User: Here are a membrane protein from Clostridium, possibly just one domain of it, and an 89-residue minibinder.

Target: MNQDEFLKILEKGLQGFSTDEKREILYDYEEHFCLGKENGKTTNEIIEELGNPLDIAKHYKSNRIAAINENPKNNYRENANSQNLNNNYIMI

Starting design: MNNPAKPILLDREEILNNPEASLKTLERVLKLLERMQKRAERYLKEYIRAFKKEPSKKVEKLIKDTIEELEFIEILKKKAKRVIKEKSQ

Computed backbone of the complex, before any changes:
Amino acid sequence: MNQDEFLKILEKGLQGFSTDEKREILYDYEEHFCLGKENGKTTNEIIEELGNPLDIAKHYKSNRIAAINENPKNNYRENANSQNLNNNYIMI
Amino acid sequence: MNNPAKPILLDREEILNNPEASLKTLERVLKLLERMQKRAERYLKEYIRAFKKEPSKKVEKLIKDTIEELEFIEILKKKAKRVIKEKSQ
């Protein structure tokens, strides 16, 4: 797998994101490849460190608030643990 | 830190620790860290708003992970500024 294939797979995995959000995420990875090569890494080494682009896309999708509400098995029933977060940590 | 930004931030740290990194490369790293910080701050606001509306363990974890990311970015930004200043003297 080369860099273009990695980025194309990542972009396809981000279906459902806005064009601006996809561009933001892809830019980070494009720059990561550029800087890694400048620092002496090969494209293959960079891809090995990053892992599978579909897994990266799944992480971004699972972290969206909309995805959390659309997948009820990721939403636990409210219980006593939620009260522990009403402290100063959340008030910022 | 358990999020997709972690490998990117670790690579940024490695570059800042490289004594042979050029001034141009270091300034680029700082600019990219600033982009990552702004995005993470936007996500944190979104997660906090969502938690206040409907608390959940998933969103709690997102908040904690995002705060950890921001703390690490701030450390790296301070280091980048110091290394840039030393190299440009």

How does the binder sit?

Expert: The structures and all effects on binding described here come from computational prediction, not laboratory measurement. The binder's first helix lies along target Tyr29, His32 and Leu35, with binder Pro4 against target Ile56, His59 and Tyr60. Its second helix presents arginines 28, 39 and 42 to an acidic stretch formed by target Glu24, Asp28, Glu31 and Glu38, then reaches target Ile65. Its third helix meets target Asn63 and Ile68.

User: What happens with R28A+K52E?

Expert: Binder Arg28 forms salt bridges with target Glu31 and Glu38, while Lys52 has no lasting contact. The pair is predicted to diminish binding. Ala28 only grazes target Leu35, Glu52 stays free, and the binder moves. Losing the charge pairing is a likely cause, though K52E may contribute.

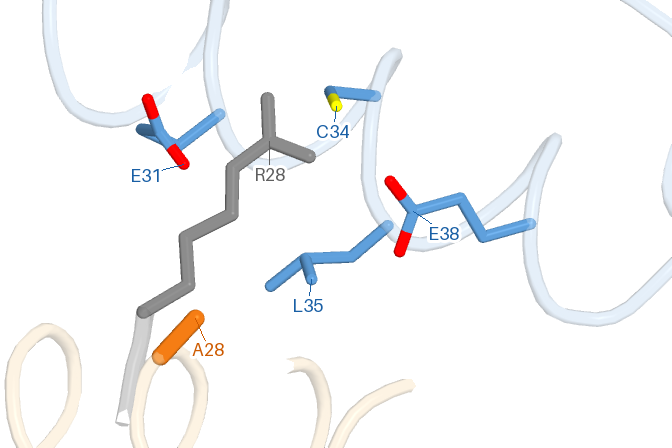
R28A near target Glu31, Leu35 and Glu38, with the old side chain gray, the new one orange and target residues blue. These views use one predicted model apiece and draw its polar contacts as dashes; the text counts only contacts that most of the models share.

User: And E46W+E60Y?

Expert: Binder Glu46 rests against target Ile65, and Glu60 brushes target Leu85. This design is also predicted to diminish binding. Trp46 just skims target Glu21 and Asn71, and Tyr60 finds no partner. The binder shifts, pulling its Tyr47 and Ala50 off target Ile65, so the bulky indole may fit poorly. The baseline remains the starting design.

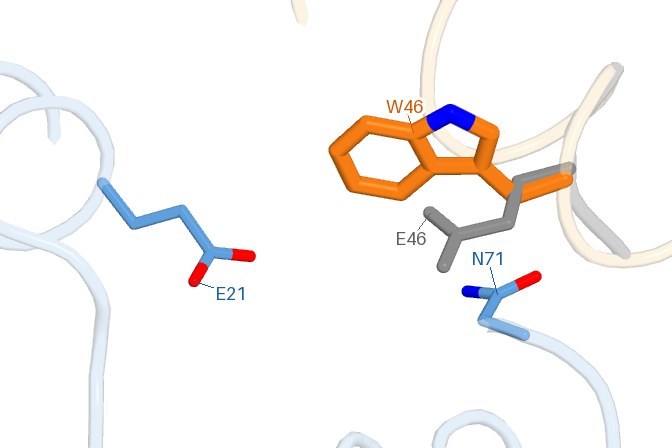
E46W with target Glu21 and Asn71, the old binder superimposed on the new pose.

User: What about E46Q+A50L?

Expert: Binder Glu46 and Ala50 both lean on target Ile65. Predicted binding is essentially unchanged, so the baseline stays. Gln46 keeps that contact, suggesting the negative charge is dispensable. Leu50 reaches target Ile68 instead, apparently trading one hydrophobic contact for another.

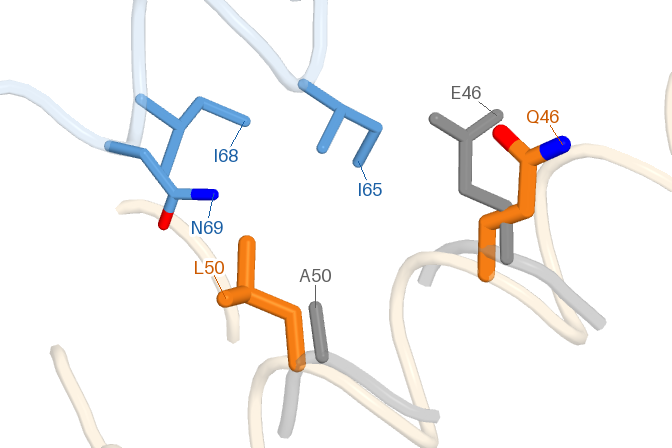
E46Q+A50L beside target Ile65, Ile68 and Asn69.

User: How does A50I+V59N fare?

Expert: Binder Ala50 touches target Ile65, and Val59 lies at the fringe of target Ile65 and Ile68. Together the mutations are predicted to diminish binding. Ile50 meets target Arg64 and Ile68, Asn59 loses touch, and the repositioned binder's Glu46 leaves target Ile65. Either a branched side chain at 50 or a polar one at 59 could disturb this hydrophobic patch.

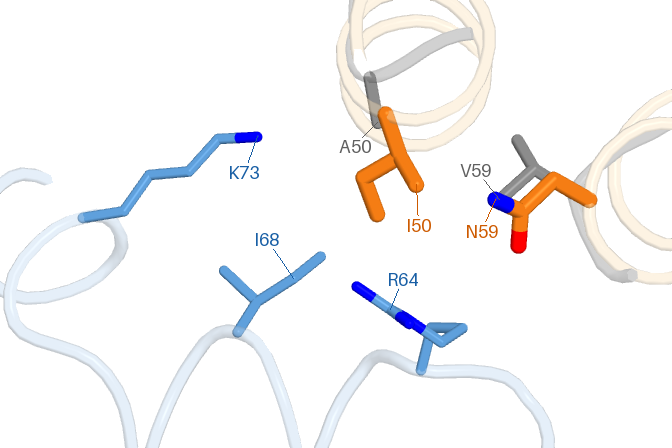
A50I+V59N with target Arg64, Ile68 and Lys73, the old binder overlaid on the new pose.

User: What does E71K do?

Expert: Binder Glu71 has no consistent target partner. Reversing its charge is predicted to leave binding about level. The binder moves, but Lys71 is equally unengaged, which probably explains the indifference.

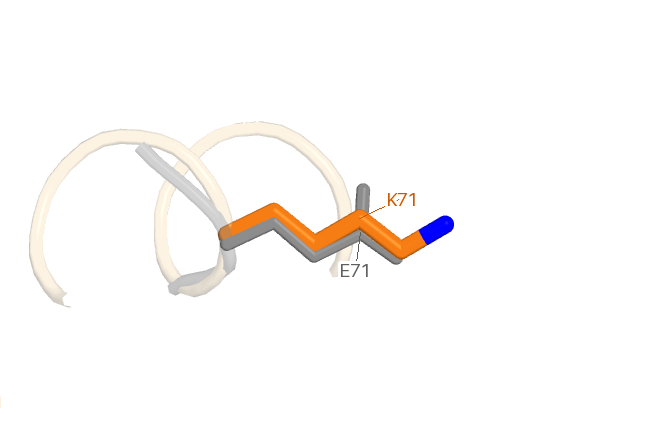
E71K, with the old binder overlaid on the new pose and no target residue near enough to draw.

User: And E20K+K64R?

Expert: Neither binder Glu20, in a loop, nor Lys64, in the third helix, holds on to the target. The prediction is little change in binding. Lys20 and Arg64 stay unattached too, so the added positive charge seems to have nothing to pair with.

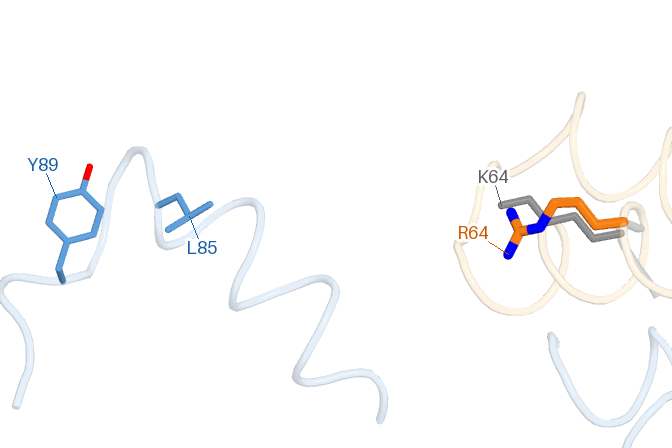
K64R near target Leu85 and Tyr89.

User: What comes of R35E+K57V?

Expert: Binder Arg35 lies against target Tyr27, while Lys57 makes no regular contact. The combination is predicted to diminish binding. Glu35 hardly reaches Tyr27, and Val57 remains clear of the target. An acid near target Glu24 and Asp28 is plausibly repelled, although K57V is not tested separately.

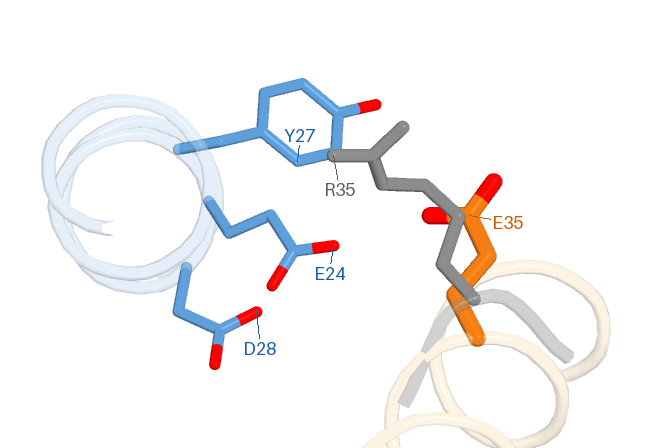
R35E beside target Glu24, Tyr27 and Asp28.

User: What about E60K?

Expert: Binder Glu60 has only its glancing contact with target Leu85. Binding is predicted to hold steady. Lys60 has no partner, and as the binder resettles, its Arg39 exchanges packing against target Glu24 for a hydrogen bond to that residue's backbone. Position 60 looks peripheral.

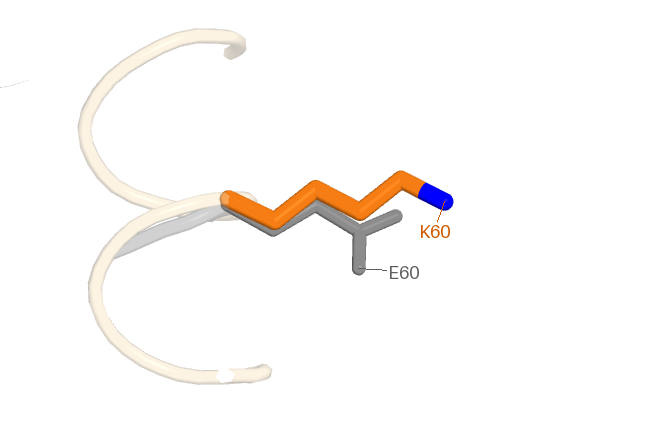
E60K, with the old binder superimposed on the new pose and no target residue within drawing range.

User: How about R28N+R42L?

Expert: Binder Arg28 pairs with target Glu31 and Glu38, and Arg42 with target Glu24. Replacing both is predicted to diminish binding. Asn28 merely brushes Glu31, and Leu42 contacts nothing reliably. Neutral side chains cannot form those salt bridges, which probably accounts for the decline, though each position's share is unknown.

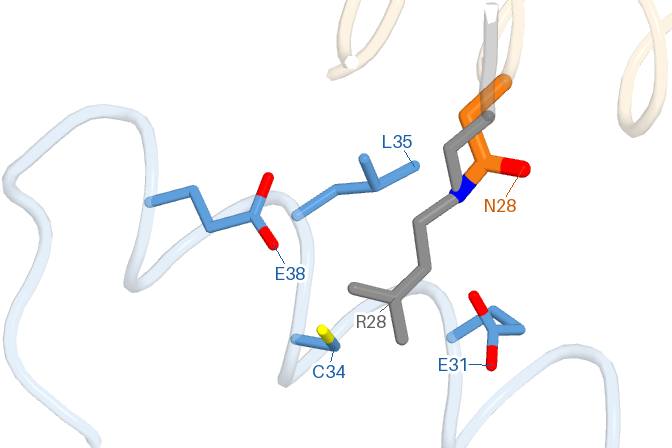
R28N facing target Glu31, Leu35 and Glu38.

User: And E46F?

Expert: This replaces binder Glu46, next to target Ile65. The mutation is predicted to diminish binding. Phe46 only skims target Tyr76 and Arg77. In the altered pose, binder Tyr47 and Ala50 leave target Ile65, and Tyr47 gives up its hydrogen bond to the backbone of target Asn63. As with tryptophan, a ring seems to dislodge this region without finding a good partner.

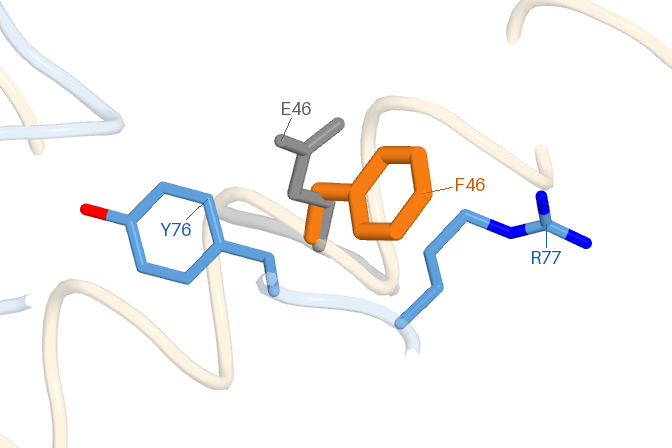
E46F with target Tyr76 and Arg77, the old binder overlaid on the new pose.

User: What happens with N3P?

Expert: Binder Asn3, at the start of the first helix, has no stable target contact. Proline there is predicted to boost binding, and this design becomes the baseline. Pro3 sits against target His59 and binder Pro7 gains target Leu50, although binder Pro4 loses its backbone hydrogen bond to target Tyr29 and binder Ile8 leaves target Asp28. Proline suits helix starts, so it may stiffen this end while adding nonpolar contact.

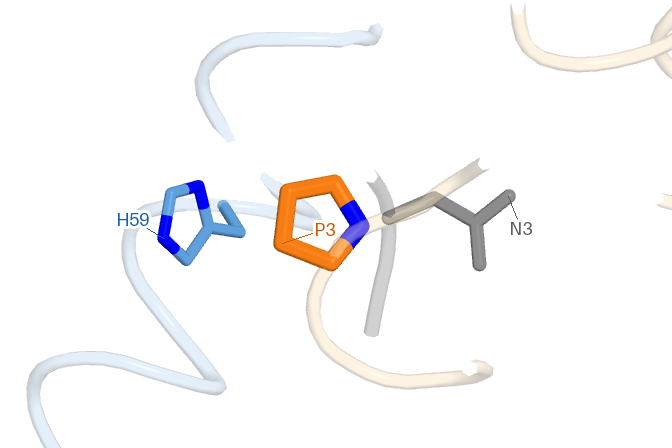
N3P beside target His59.

User: What about D11N+R12Q?

Expert: Binder Asp11 touches target His32 and forms a salt bridge with target Lys41, but lies near the like-charged target Glu49. Binder Arg12 grazes target Asp28 and Leu35. The pair is predicted to boost binding greatly, and joins N3P in the baseline.

Asn11 retains His32 and hydrogen-bonds to Lys41, while Gln12 lightly touches His32 and Leu35. Binder Leu32 leaves target Leu35 and, along with binder Arg35, settles against target Asp28. Binder Arg39 gains a salt bridge to target Glu24. Relief of the repulsion from Glu49 is a plausible reason, but R12Q could matter too.

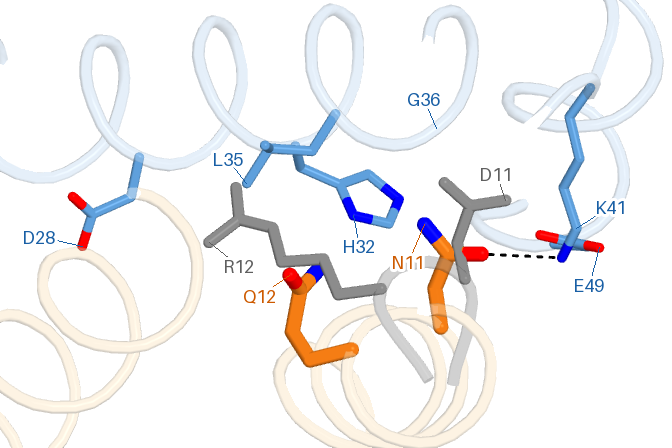
D11N+R12Q among target Asp28, His32, Leu35, Lys41 and Glu49.

User: How does L32Y+A50M compare?

Expert: Binder Leu32 now lies against target Asp28 and Glu31, and Ala50 against target Ile65. These mutations are predicted to diminish binding sharply, so neither is kept. Tyr32 hydrogen-bonds to the Asp28 backbone and extends to target His32 and Leu35, while Met50 meets target Ile68. However, the binder moves, and its Arg35 and Arg39 lose contacts with target Glu24, Ile25 and Asp28. Tyrosine may displace the second helix, though methionine could share the responsibility.

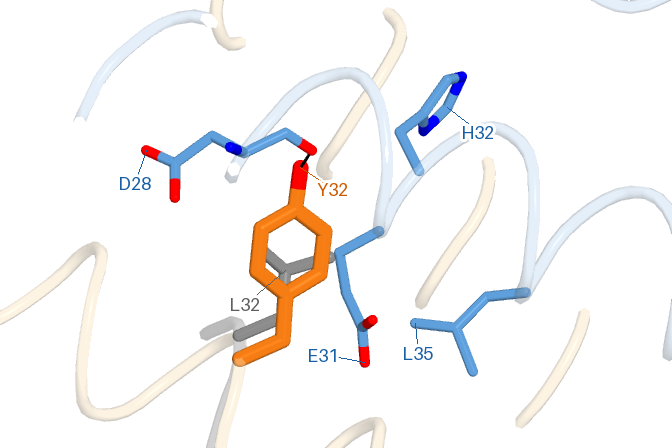
L32Y with target Asp28, Glu31, His32 and Leu35.

User: And E71R?

Expert: Binder Glu71 still has no regular partner. No appreciable change in binding is predicted. Arg71 makes no lasting contact either, so, like the lysine, it probably sits outside the working interface.

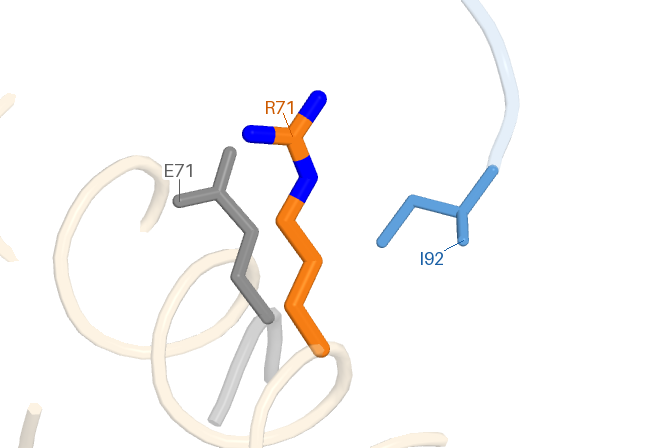
E71R near target Ile92.

User: What does N11G do?

Expert: Binder Asn11 touches target His32 and hydrogen-bonds to target Lys41. Predicted binding stays about the same, and Asn11 remains in the baseline. Gly11 scarcely touches His32, but the binder adjusts: its Gln12 hydrogen-bonds to His32, and its Pro4 regains the backbone bond to target Tyr29. These may compensate. The result also fits the idea that lacking a negative charge at 11 matters more than asparagine's own contacts.

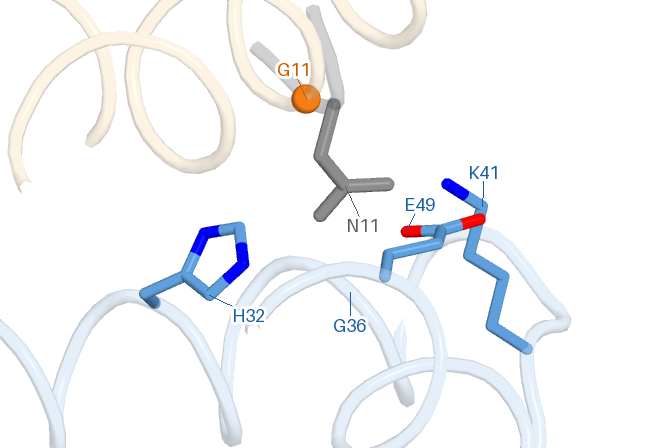
N11G near target His32, Gly36, Lys41 and Glu49.

User: What about L32Q+P55E?

Expert: Binder Leu32 rests on target Asp28 and Glu31, while the loop residue Pro55 is unengaged. This design is predicted to diminish binding. Gln32 keeps Glu31 and hydrogen-bonds to the Asp28 backbone, and Glu55 finds no partner. The binder shifts, and its Arg35 and Arg39 shed the same contacts as in the Tyr32 design. Leucine may seat this helix better than a hydrogen-bonding residue does, though losing the loop proline could also count.

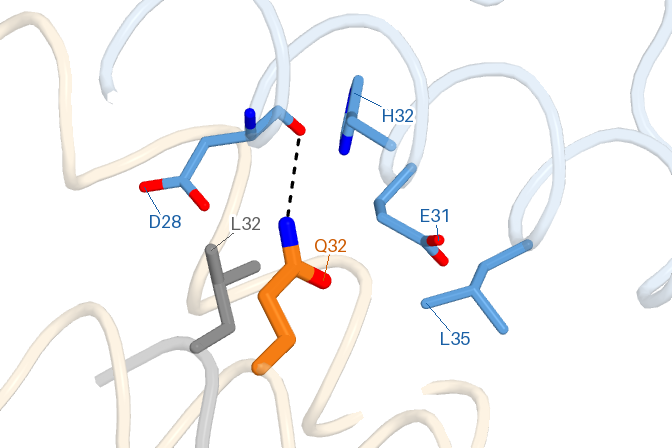
L32Q beside target Asp28, Glu31, His32 and Leu35.

User: And T25V?

Expert: Binder Thr25 hydrogen-bonds to target Glu38. The swap is predicted to be roughly neutral for binding. Val25, similar in shape but without the hydroxyl, still nestles against Glu38, suggesting that the hydrogen bond is expendable.

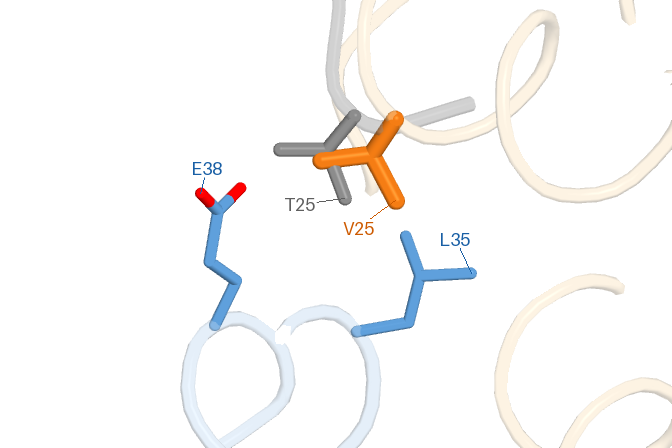
T25V with target Leu35 and Glu38.

User: What happens with E46R?

Expert: Binder Glu46 still leans on target Ile65. Binding is predicted to be comparable, so the baseline stands. Arg46 forms a salt bridge with target Glu21. The binder slides, its Tyr47 and Ala50 leaving target Ile65 as it picks up target Ala66 and Ala67. Phe46 causes a similar rearrangement, so the new salt bridge may be what offsets the loss here.

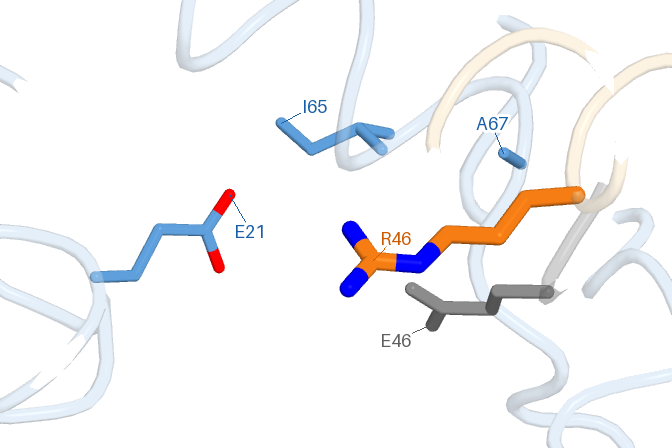
E46R with target Glu21, Ile65 and Ala67, the old binder superimposed on the new pose.

User: Which design is best overall?

Expert: The one carrying N3P+D11N+R12Q, which is predicted to boost binding greatly over the start and has a confidently modelled interface.

Final design: MNPPAKPILLNQEEILNNPEASLKTLERVLKLLERMQKRAERYLKEYIRAFKKEPSKKVEKLIKDTIEELEFIEILKKKAKRVIKEKSQ

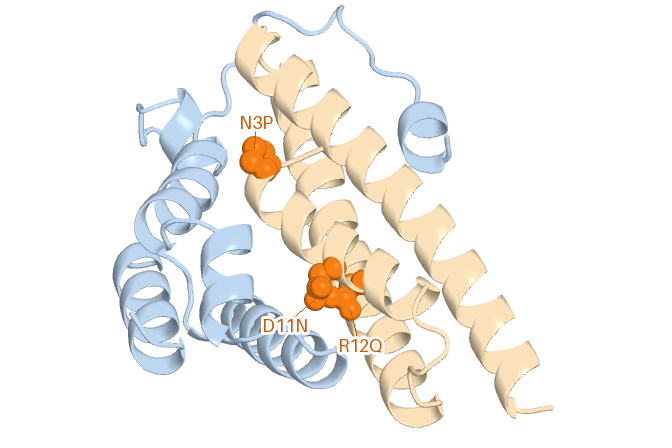
The final complex, with the target pale blue, the binder pale orange and the side chains changed by N3P+D11N+R12Q as orange spheres.

User: What does this target want from a binder?

Expert: Along the binder's first helix, the predictions favor prolines at 3, 4 and 7 against target Leu50, Ile56, His59 and Tyr60, and isoleucines at 8 and 15 against target Tyr29, His32 and Leu35. They favor an uncharged residue at 11, near target Glu49, with Gln12 alongside, though the effects of those mutations are not separated.

On the second helix, they favor arginines at 28, 35, 39 and 42 facing the target's acidic stretch, with leucine at 32. Designs that remove Arg28, Arg35 or Arg42, or put tyrosine or glutamine at 32, all have weaker predicted binding, although each carries more than one mutation.

Near target Ile65, they favor keeping binder Tyr47 and a flexible polar residue at 46, and avoiding aromatic rings at 46. Alanine at 50 suffices, with no sign that a larger residue helps. Threonine and valine both suit position 25, while charge reversals away from the interface, at 20, 60 or 71, offer no predicted gain.